# Side-chain replacements in a minibinder against a blue copper domain

The target was a blue (type 1) copper domain-containing protein from unclassified Chloroflexota.

Target sequence: MMGPGGMMGLGAGPTAPAGTSVRMAGSRFEPSVLTIAQGEAVRWFNDDALPHTVSATDGSWDSGNLAPGQSFERRFDAMGSYPYLCRYHPGMTGTVEVTGP

Starting minibinder: MPLSLAQYERLFYLYVGDLFFLVDFFIRNYIYPAQGEPPLPGYRRLTEEDVREIWRQFESMVREIARLARRVEELRRALQ

Computed backbone of the complex, before any changes:
């Protein structure tokens, strides 16, 4: 049997990498709530035809503008709740919940 | 917890920058292709629905920029 995901590798199109990811599509974050372990990273991928941002609601971190097909990655080292939004779409919200080991 | 003056100022500049980015994006992905210009790297053809969403984004961003400007002004006055 061929191994899964020969086209899922880093050298093939916009296939999400291994690990924890959030897709931006339909002006929504999918999933809108993501739970990860302390020290893990999250990768956001813009699968819309329009630009988006991934912006902490308190302004403490920000992806900058993500054009279609662009990605942003951030590691979360401290436990807690990290709400964020897209600055273009105030109702487009999400949260990263970071739990202990 | 309320944001600091510096945090509101940063948000204001981010949203102003977003407005300019969105204008440039609209020109490159809607105006130029409709005039037959070559696509830019990463070009995605915008539908009429995408264009209507961009119009809503312009309106929303102008409102948010105005709100942030008023909040910054209020906090600056409180520091004098």
């Amino acid at each position: 049997m061929m191994g899964p995901g020969g086209m899922m590798g880093l050298g093939a199109g916009p296939t999400a990498p291994a690990g924890t990811s959030v897709r931006m599509a339909g002006s929504r974050f999918e999933p809108s709530v993501l739970t990860i372990a302390q020290g893990e990273a999250v990768r956001w991928f813009n699968d819309d035809a329009l630009p988006h941002t991934v912006s902490a609601t308190d302004g403490s971190w920000d992806s900058g503008n993500l054009a279609p097909g662009q990605s942003f990655e951030r590691r979360f080292d401290a436990m807690g709740s990290y709400p964020y939004l897209c600055r273009y779409h105030p109702g487009m919200t999400g949260t990263v919940e970071v739990t202990g080991p | 917890m309320p944001l600091s003056l510096a945090q509101y100022e940063r948000l204001f500049y981010l949203y102003v920058g977003d407005l300019f980015f969105l204008v440039d994006f609209f020109i490159r992905n809607y105006i130029y292709p409709a005039q037959g210009e070559p696509p830019l790297p990463g070009y995605r053809r915008l539908t009429e629905e995408d264009v209507r969403e961009i119009w809503r984004q312009f309106e929303s961003m102008v409102r948010e920029i105005a709100r942030l400007a008023r909040r910054v002004e209020e906090l600056r006055r409180a520091l004098q």

All structures here were predicted, and every binding outcome was inferred from them rather than measured.

## The two helices and the loop between them

Round 1 introduced p.Leu46Tyr, p.Glu53Gln and p.Gln57Phe into the binder. Loop residue Leu46 had grazed target Ala49 and Leu50. On helix 2, Glu53 and Gln57 had both hydrogen-bonded to target His89, while resting on Leu50 and Tyr88, respectively. The set appeared to compromise predicted binding severely. No reliable pose emerged, perhaps because both bonds to His89 were disturbed.

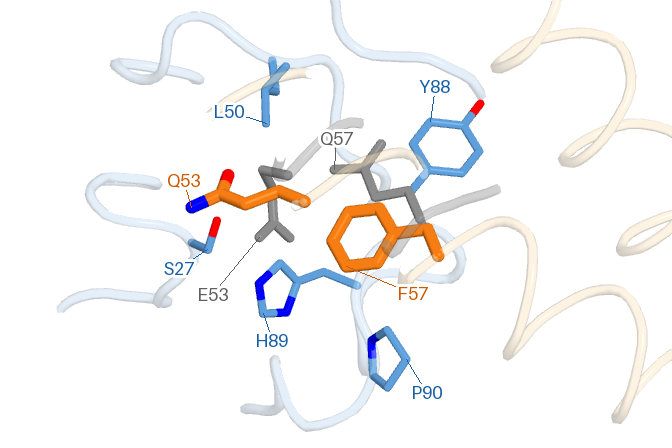
Binder replacements p.Gln57Phe and p.Glu53Gln, with old side chains gray, new ones orange, and target residues including Leu50, Tyr88 and His89 blue. The close-ups each come from a single predicted structure, whose polar contacts are dashed; the text follows the consensus of the predictions, so the two can differ.

Round 2 changed helix 1 with p.Leu11His, p.Tyr15Glu and p.Phe21Ile. Leu11 had lacked a regular partner, whereas Tyr15 had touched target Arg87, and Phe21 target Pro51 and Asn65. This binder was predicted to engage far less tightly than the parent, the best design so far. It could not be placed with confidence, suggesting that one or both aromatic rings supplied needed surface.

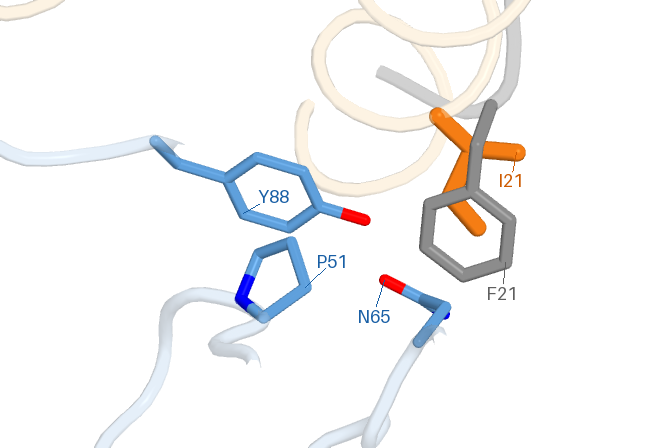
Binder replacement p.Phe21Ile with target Pro51, Asn65 and Tyr88.

Round 3 made three loop replacements: p.Leu3Phe, p.Arg44Glu and p.Leu46Gln. Arg44 had lain against target Ala49 and Pro68, while Leu3 had only brushed target Asp58, and Leu46 target Ala49 and Leu50. According to the model, these likely diminished binding greatly. The pose was uncertain, so the contacts offered no explanation.

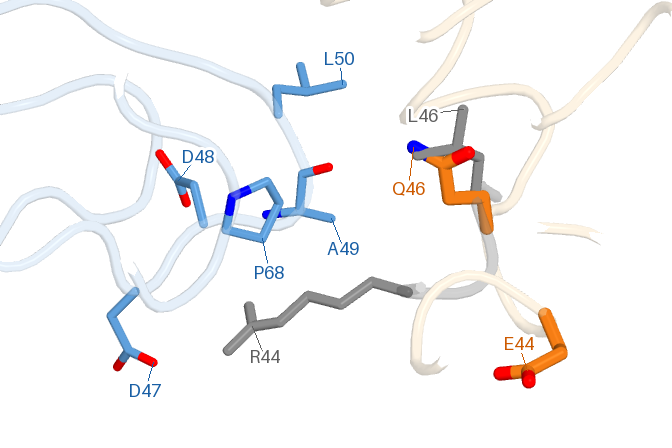
Binder replacements p.Arg44Glu and p.Leu46Gln with target Ala49, Leu50 and Pro68.

## Around target Arg87 and Tyr88

Round 4 paired p.Leu14Tyr with p.Tyr15Asn, at helix 1 positions that had both leaned on target Arg87. In the prediction, the pair appeared to compromise binding. Tyr14 reached target Asp62 and Arg87, but Asn15 held no lasting contact. Asparagine was probably too short to stand in for a ring lying against arginine.

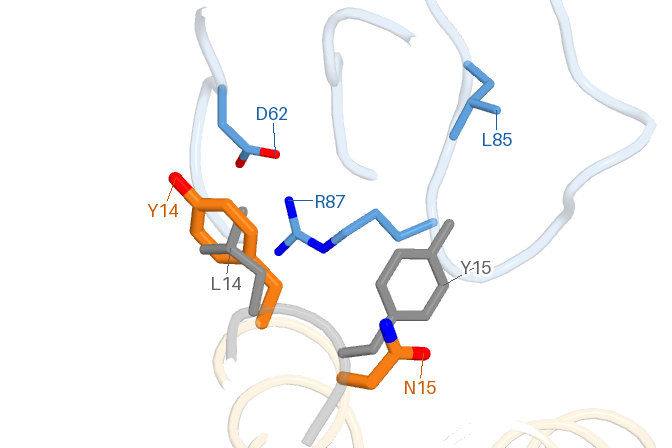
Binder replacements p.Leu14Tyr and p.Tyr15Asn with target Asp62, Leu85 and Arg87.

Round 5 combined p.Leu14Arg and p.Gln57Met. Leu14 had touched target Arg87, and Gln57 had met target Tyr88 and His89, hydrogen-bonding to the latter. This binder was predicted to engage far more tightly than the parent, and took its place.

Arg14 lay against target Asp62, an opposite charge, although it also sat near the positive Arg87. Met57 spanned target Pro51, Tyr88 and His89, and a flexible, nonpolar chain plausibly suited these rings. The hydrogen bond at position 57 disappeared, as did one from binder Arg10 to the backbone of target Gly59. Packing or charge pairing may have outweighed those losses, but neither replacement was tested alone.

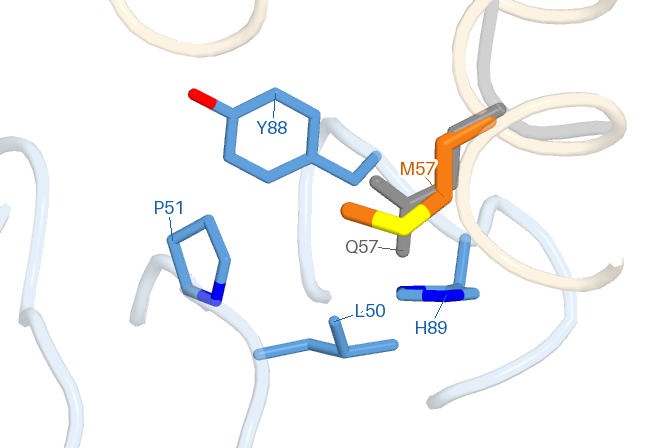
Binder replacement p.Gln57Met with target Pro51, Tyr88 and His89.

Round 6 tried p.Leu22His on helix 1 and p.Ile54Arg on helix 2. Leu22 had sat against target Pro51 and Tyr88, and Ile54 against target Leu50. From what the model said, binding likely fell sharply. No dependable complex formed, possibly because polar groups are costly to bury against a largely nonpolar patch.

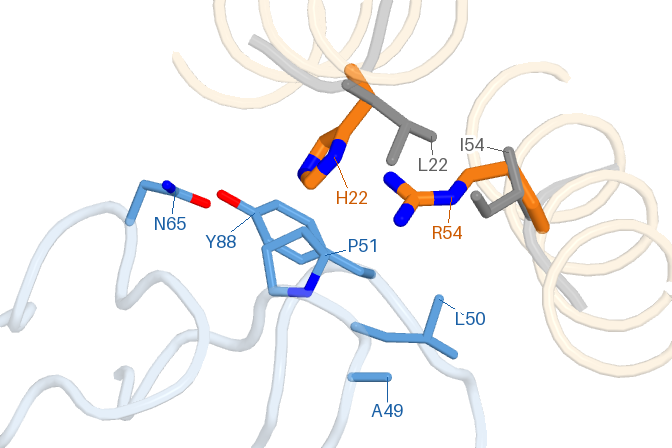
Binder replacements p.Leu22His and p.Ile54Arg with target Leu50, Pro51 and Tyr88.

Round 7 brought p.Asp18Phe and p.Leu46Gly. On helix 1, Asp18 had formed a salt bridge with target Arg87, a hydrogen bond to Asn65, and both packing and a backbone hydrogen bond with Tyr88. Leu46 had skimmed target Ala49 and Leu50. The pair appeared to compromise computed binding badly, leaving no trustworthy pose. Phenylalanine cannot reproduce a carboxylate's polar bonds, and glycine may also have loosened the loop.

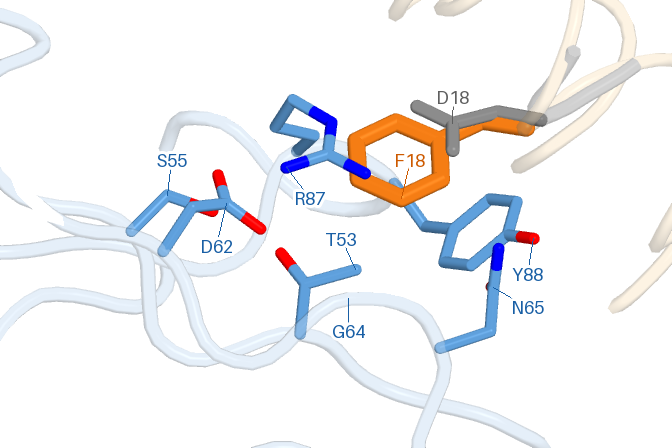
Binder replacement p.Asp18Phe with target Asn65, Arg87 and Tyr88.

## Around target Pro51 and Pro68

Round 8 introduced p.Phe25Val, p.Phe58Tyr and p.Glu73Arg. Phe25, on helix 1, had covered target Leu50, Pro51 and Pro68; the two helix 2 residues had made no consistent target contact. This binder was modelled as engaging more tightly than the parent, and all three replacements were carried forward.

Val25 touched only target Pro51, but binder Tyr43 settled onto target Ala67 and Pro68, and binder Leu46 onto target Leu50. Meanwhile, binder Asp18 lost its hydrogen bonds to target Asn65 and Tyr88, and binder Leu22 left Pro51. The smaller valine may have let the loop approach, although the other two replacements could have contributed.

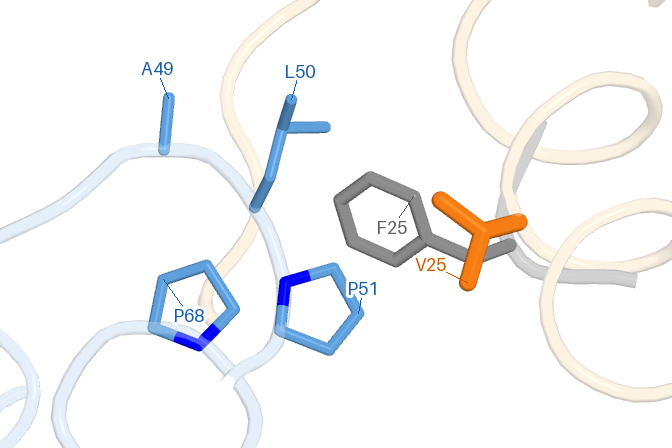
Binder replacement p.Phe25Val with target Leu50, Pro51 and Pro68.

Round 9 altered the loop with p.Gly42Leu and p.Tyr43Glu. Gly42 had just reached target Pro68, while Tyr43 had rested on Ala67 and Pro68. By the model's account, these likely weakened binding greatly. Leu42 met Pro68 and binder Arg14 hydrogen-bonded to the backbone of target Gly59, but Glu43 found no stable partner, and binder Val25 and Leu46 lost their packing. Aromatic rings sit well against proline, so Tyr43 may have anchored this edge.

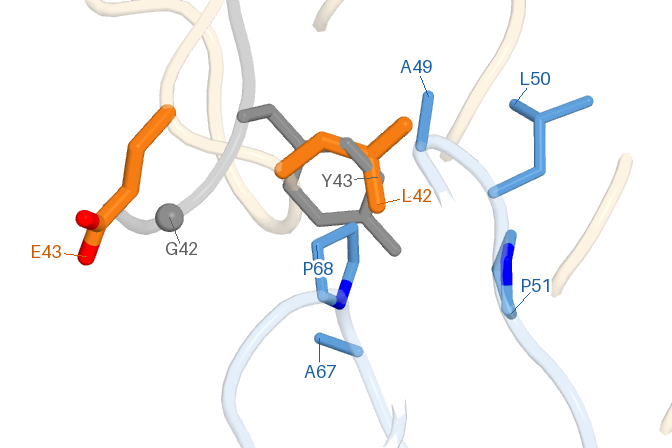
Binder replacements p.Tyr43Glu and p.Gly42Leu with target Ala67 and Pro68.

## The helical face opposite target Leu50, Pro51 and His89

Round 10 combined p.Phe21Leu, p.Arg44Leu and p.Met57Thr. In the parent, Phe21 had contacted target Pro51 and Asn65, Arg44 had merely grazed target Ala49, and Met57 had lain on target Tyr88 and His89. The combination appeared to compromise predicted binding heavily. No convincing pose was found; the smaller side chains at 21 and 57 may have left the interface underfilled.

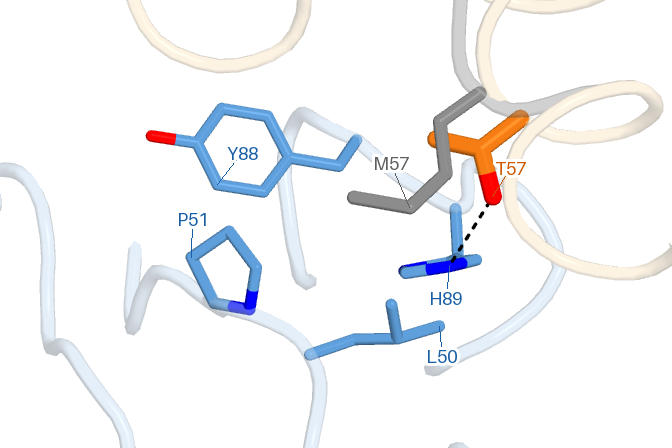
Binder replacement p.Met57Thr with target Tyr88 and His89.

Round 11 tested p.Tyr15Asp, p.Leu22Trp and p.Glu53Arg. Tyr15 had touched target Arg87, Leu22 target Tyr88, and Glu53 target Leu50 and, through a hydrogen bond, His89. This binder was expected to hold far less tightly than the parent, and its placement was unresolved. A lost ring, added bulk and a reversed charge were all plausible causes.

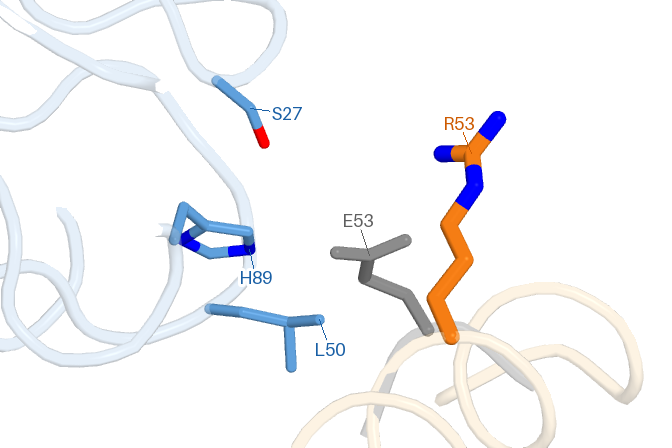
Binder replacement p.Glu53Arg with target Ser27, Leu50 and His89.

Round 12 placed p.Asp50Tyr and p.Met57Ile on helix 2. Binder Asp50 had lightly touched target Ala49 and Leu50, while Met57 had met target Tyr88 and His89. The model indicated that binding likely dropped steeply, and gave no firm pose. Isoleucine is nonpolar too, but branches near the backbone and may have lacked methionine's reach. The bulky Tyr50 could equally have been responsible.

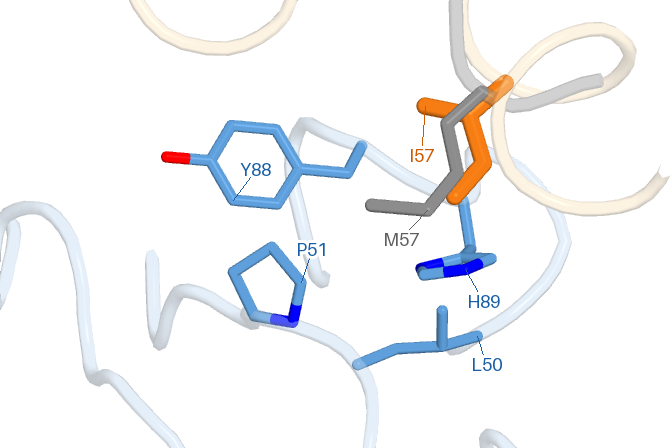
Binder replacement p.Met57Ile with target Pro51, Tyr88 and His89.

Round 13 paired p.Val25Trp with p.Arg44Ile. Val25 had sat on target Pro51, and Arg44 at the fringe of target Ala49. The pair appeared to reduce modelled binding greatly. Trp25 covered target Leu50, Pro51 and Pro68, and Ile44 met target Ala49 and Pro68. However, binder Tyr43 left target Ala67 and Pro68, and binder Arg14 stopped packing against target Arg87. Together with round 8, this suggested that a large ring at 25 competed with Tyr43 for space.

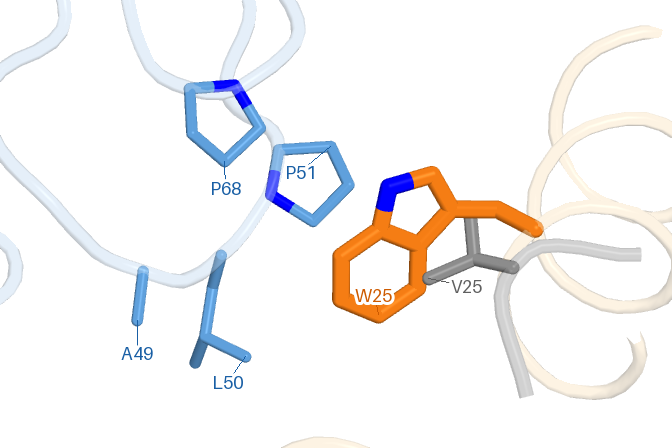
Binder replacement p.Val25Trp with target Leu50, Pro51 and Pro68.

Round 14 made p.Tyr15Phe, p.Phe21Leu and p.Glu64Asp. Tyr15 had flanked target Arg87, Phe21 had met target Pro51 and Asn65, and Glu64, on helix 2, had brushed target Pro90. This binder was predicted to engage much more weakly than the parent, with no well-defined pose. Every aliphatic replacement of Phe21 had now fared poorly, hinting that its flat ring mattered, though each came with other changes.

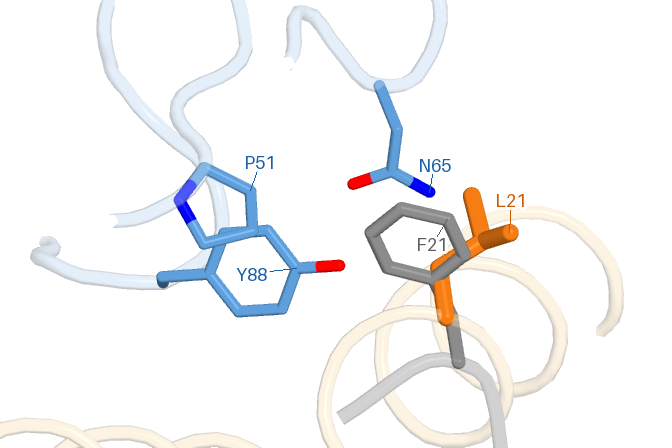
Binder replacement p.Phe21Leu with target Pro51, Asn65 and Tyr88.

## The target loop from Arg87 to Pro90 and its neighbours

Round 15 introduced p.Tyr43Arg, p.Ile54Val and p.Glu64Arg. Tyr43 had covered target Ala67 and Pro68, Ile54 had pressed on target Leu50, and Glu64 had scarcely reached target Pro90. In the model, these likely diminished binding by a wide margin.

Arg64 hydrogen-bonded to the backbone of target Arg87, and binder Asp18 regained its bonds to target Asn65 and Tyr88. Yet Arg43 kept only Pro68, Val54 hardly met Leu50, binder Val25 left target Pro51, and binder Leu46 shifted from target Leu50 to Ala49. The added hydrogen bonds apparently could not repay the lost nonpolar packing.

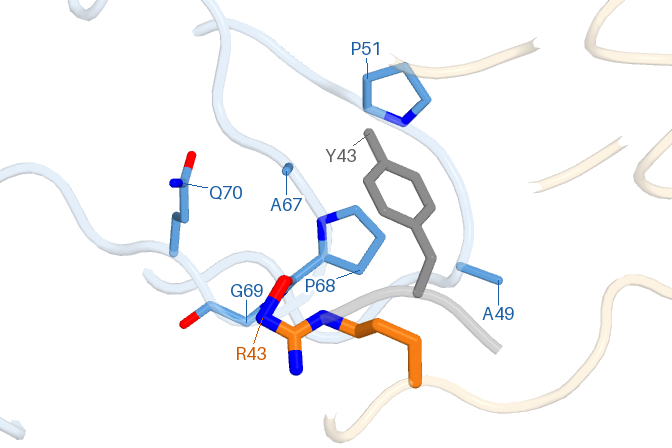
Binder replacement p.Tyr43Arg with target Ala67 and Pro68.

Round 16 tried p.Asp18Glu and p.Ile54Arg. Asp18 had salt-bridged to target Arg87 and touched Tyr88, while Ile54 had rested on target Leu50. The pair appeared to compromise predicted binding severely, and no credible pose resulted. Glutamate's extra length may have misplaced the charge, but Arg54, also present in round 6, could have sufficed to explain the loss.

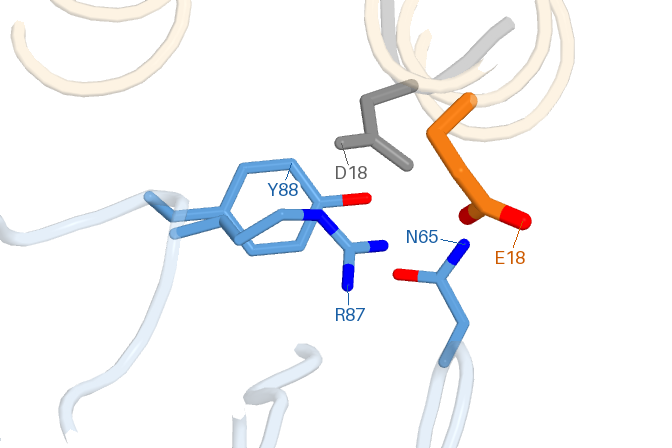
Binder replacement p.Asp18Glu with target Asn65, Arg87 and Tyr88.

Round 17 combined p.Tyr15Ile and p.Met57Ser. Tyr15 had lain along target Arg87, and Met57 across target Tyr88 and His89. This binder was computed to engage far less tightly than the parent.

Ile15 made no persistent contact, while Ser57 hydrogen-bonded to the backbone of Tyr88. Binder Phe21 and Ser60 picked up target Tyr88 and Pro90, respectively, but binder Arg14 left target Asp62, and binder Glu53 traded its hydrogen bond with His89 for packing. The shorter side chains probably let the helices shift into a poorer fit.

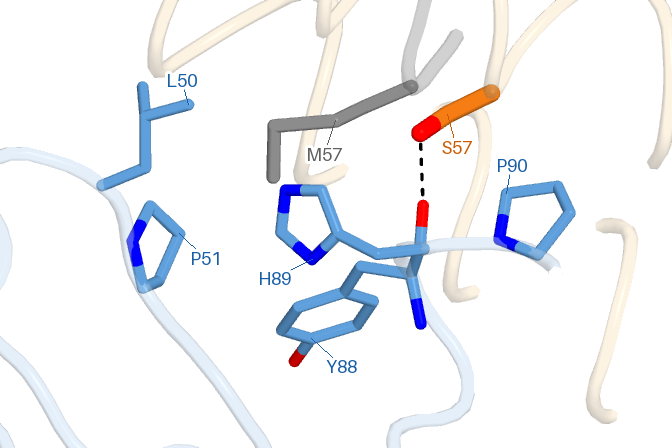
Binder replacement p.Met57Ser with target Tyr88, His89 and Pro90.

Round 18 paired p.Tyr15Trp with p.Glu53Leu. Tyr15 had touched target Arg87, and Glu53 had met target Leu50 while hydrogen-bonding to His89. From the model's result, these likely diminished binding greatly. Trp15 reached target Arg87 and Pro90, whereas Leu53 kept only Leu50. Losing the bond to His89 was a plausible cause, although tryptophan's bulk could not be excluded.

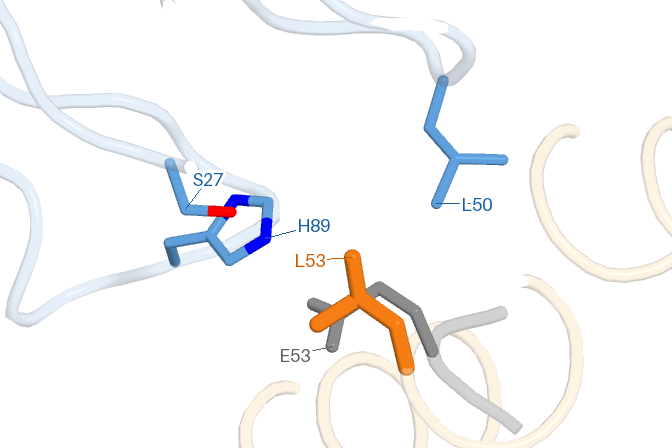
Binder replacement p.Glu53Leu with target Ser27, Leu50 and His89.

## The whole interface

The best design came from round 8 and was predicted to bind far better than the start, with a confidently modelled interface. It carried p.Leu14Arg, p.Phe25Val, p.Gln57Met, p.Phe58Tyr and p.Glu73Arg.

Final sequence: MPLSLAQYERLFYRYVGDLFFLVDVFIRNYIYPAQGEPPLPGYRRLTEEDVREIWRMYESMVREIARLARRVRELRRALQ

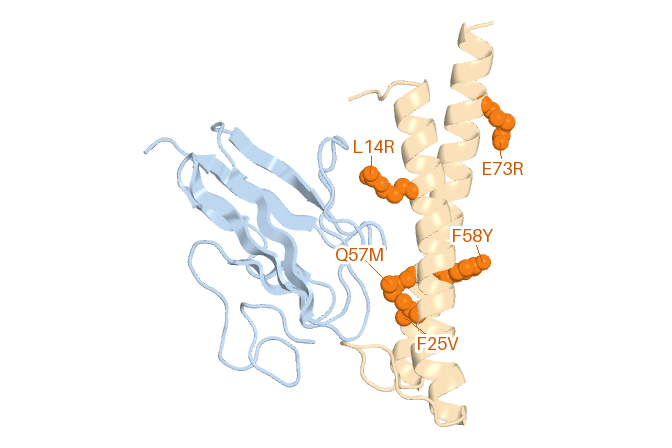
The final complex, with the target pale blue, the binder pale orange, and side chains that differ from the start as orange spheres.

Because replacements always came in groups, the preferences at single positions remained inferences. The predictions favored a nonpolar centre over target Leu50, Pro51 and Tyr88, built from the binder's aromatic Phe21, aliphatic Leu22 and Ile54, and flexible Met57 and Met61. Around it, they favored matched partners: binder Arg14 and Asp18 salt-bridged to target Asp62 and Arg87, respectively, binder Tyr15 lay against Arg87, and binder Glu53 hydrogen-bonded to target His89. At the edge, they favored a small binder residue at 25, with loop Tyr43 on target Ala67 and Pro68 and loop Leu46 on target Leu50.

The predictions disfavored designs that put polar or charged groups at binder positions 22 and 54, shortened or branched Met57, or replaced the rings at 15, 21 and 43 or the acids at 18 and 53. They also argued against giving up nonpolar packing for extra hydrogen bonds, or enlarging one side chain at the expense of a neighbour's contacts.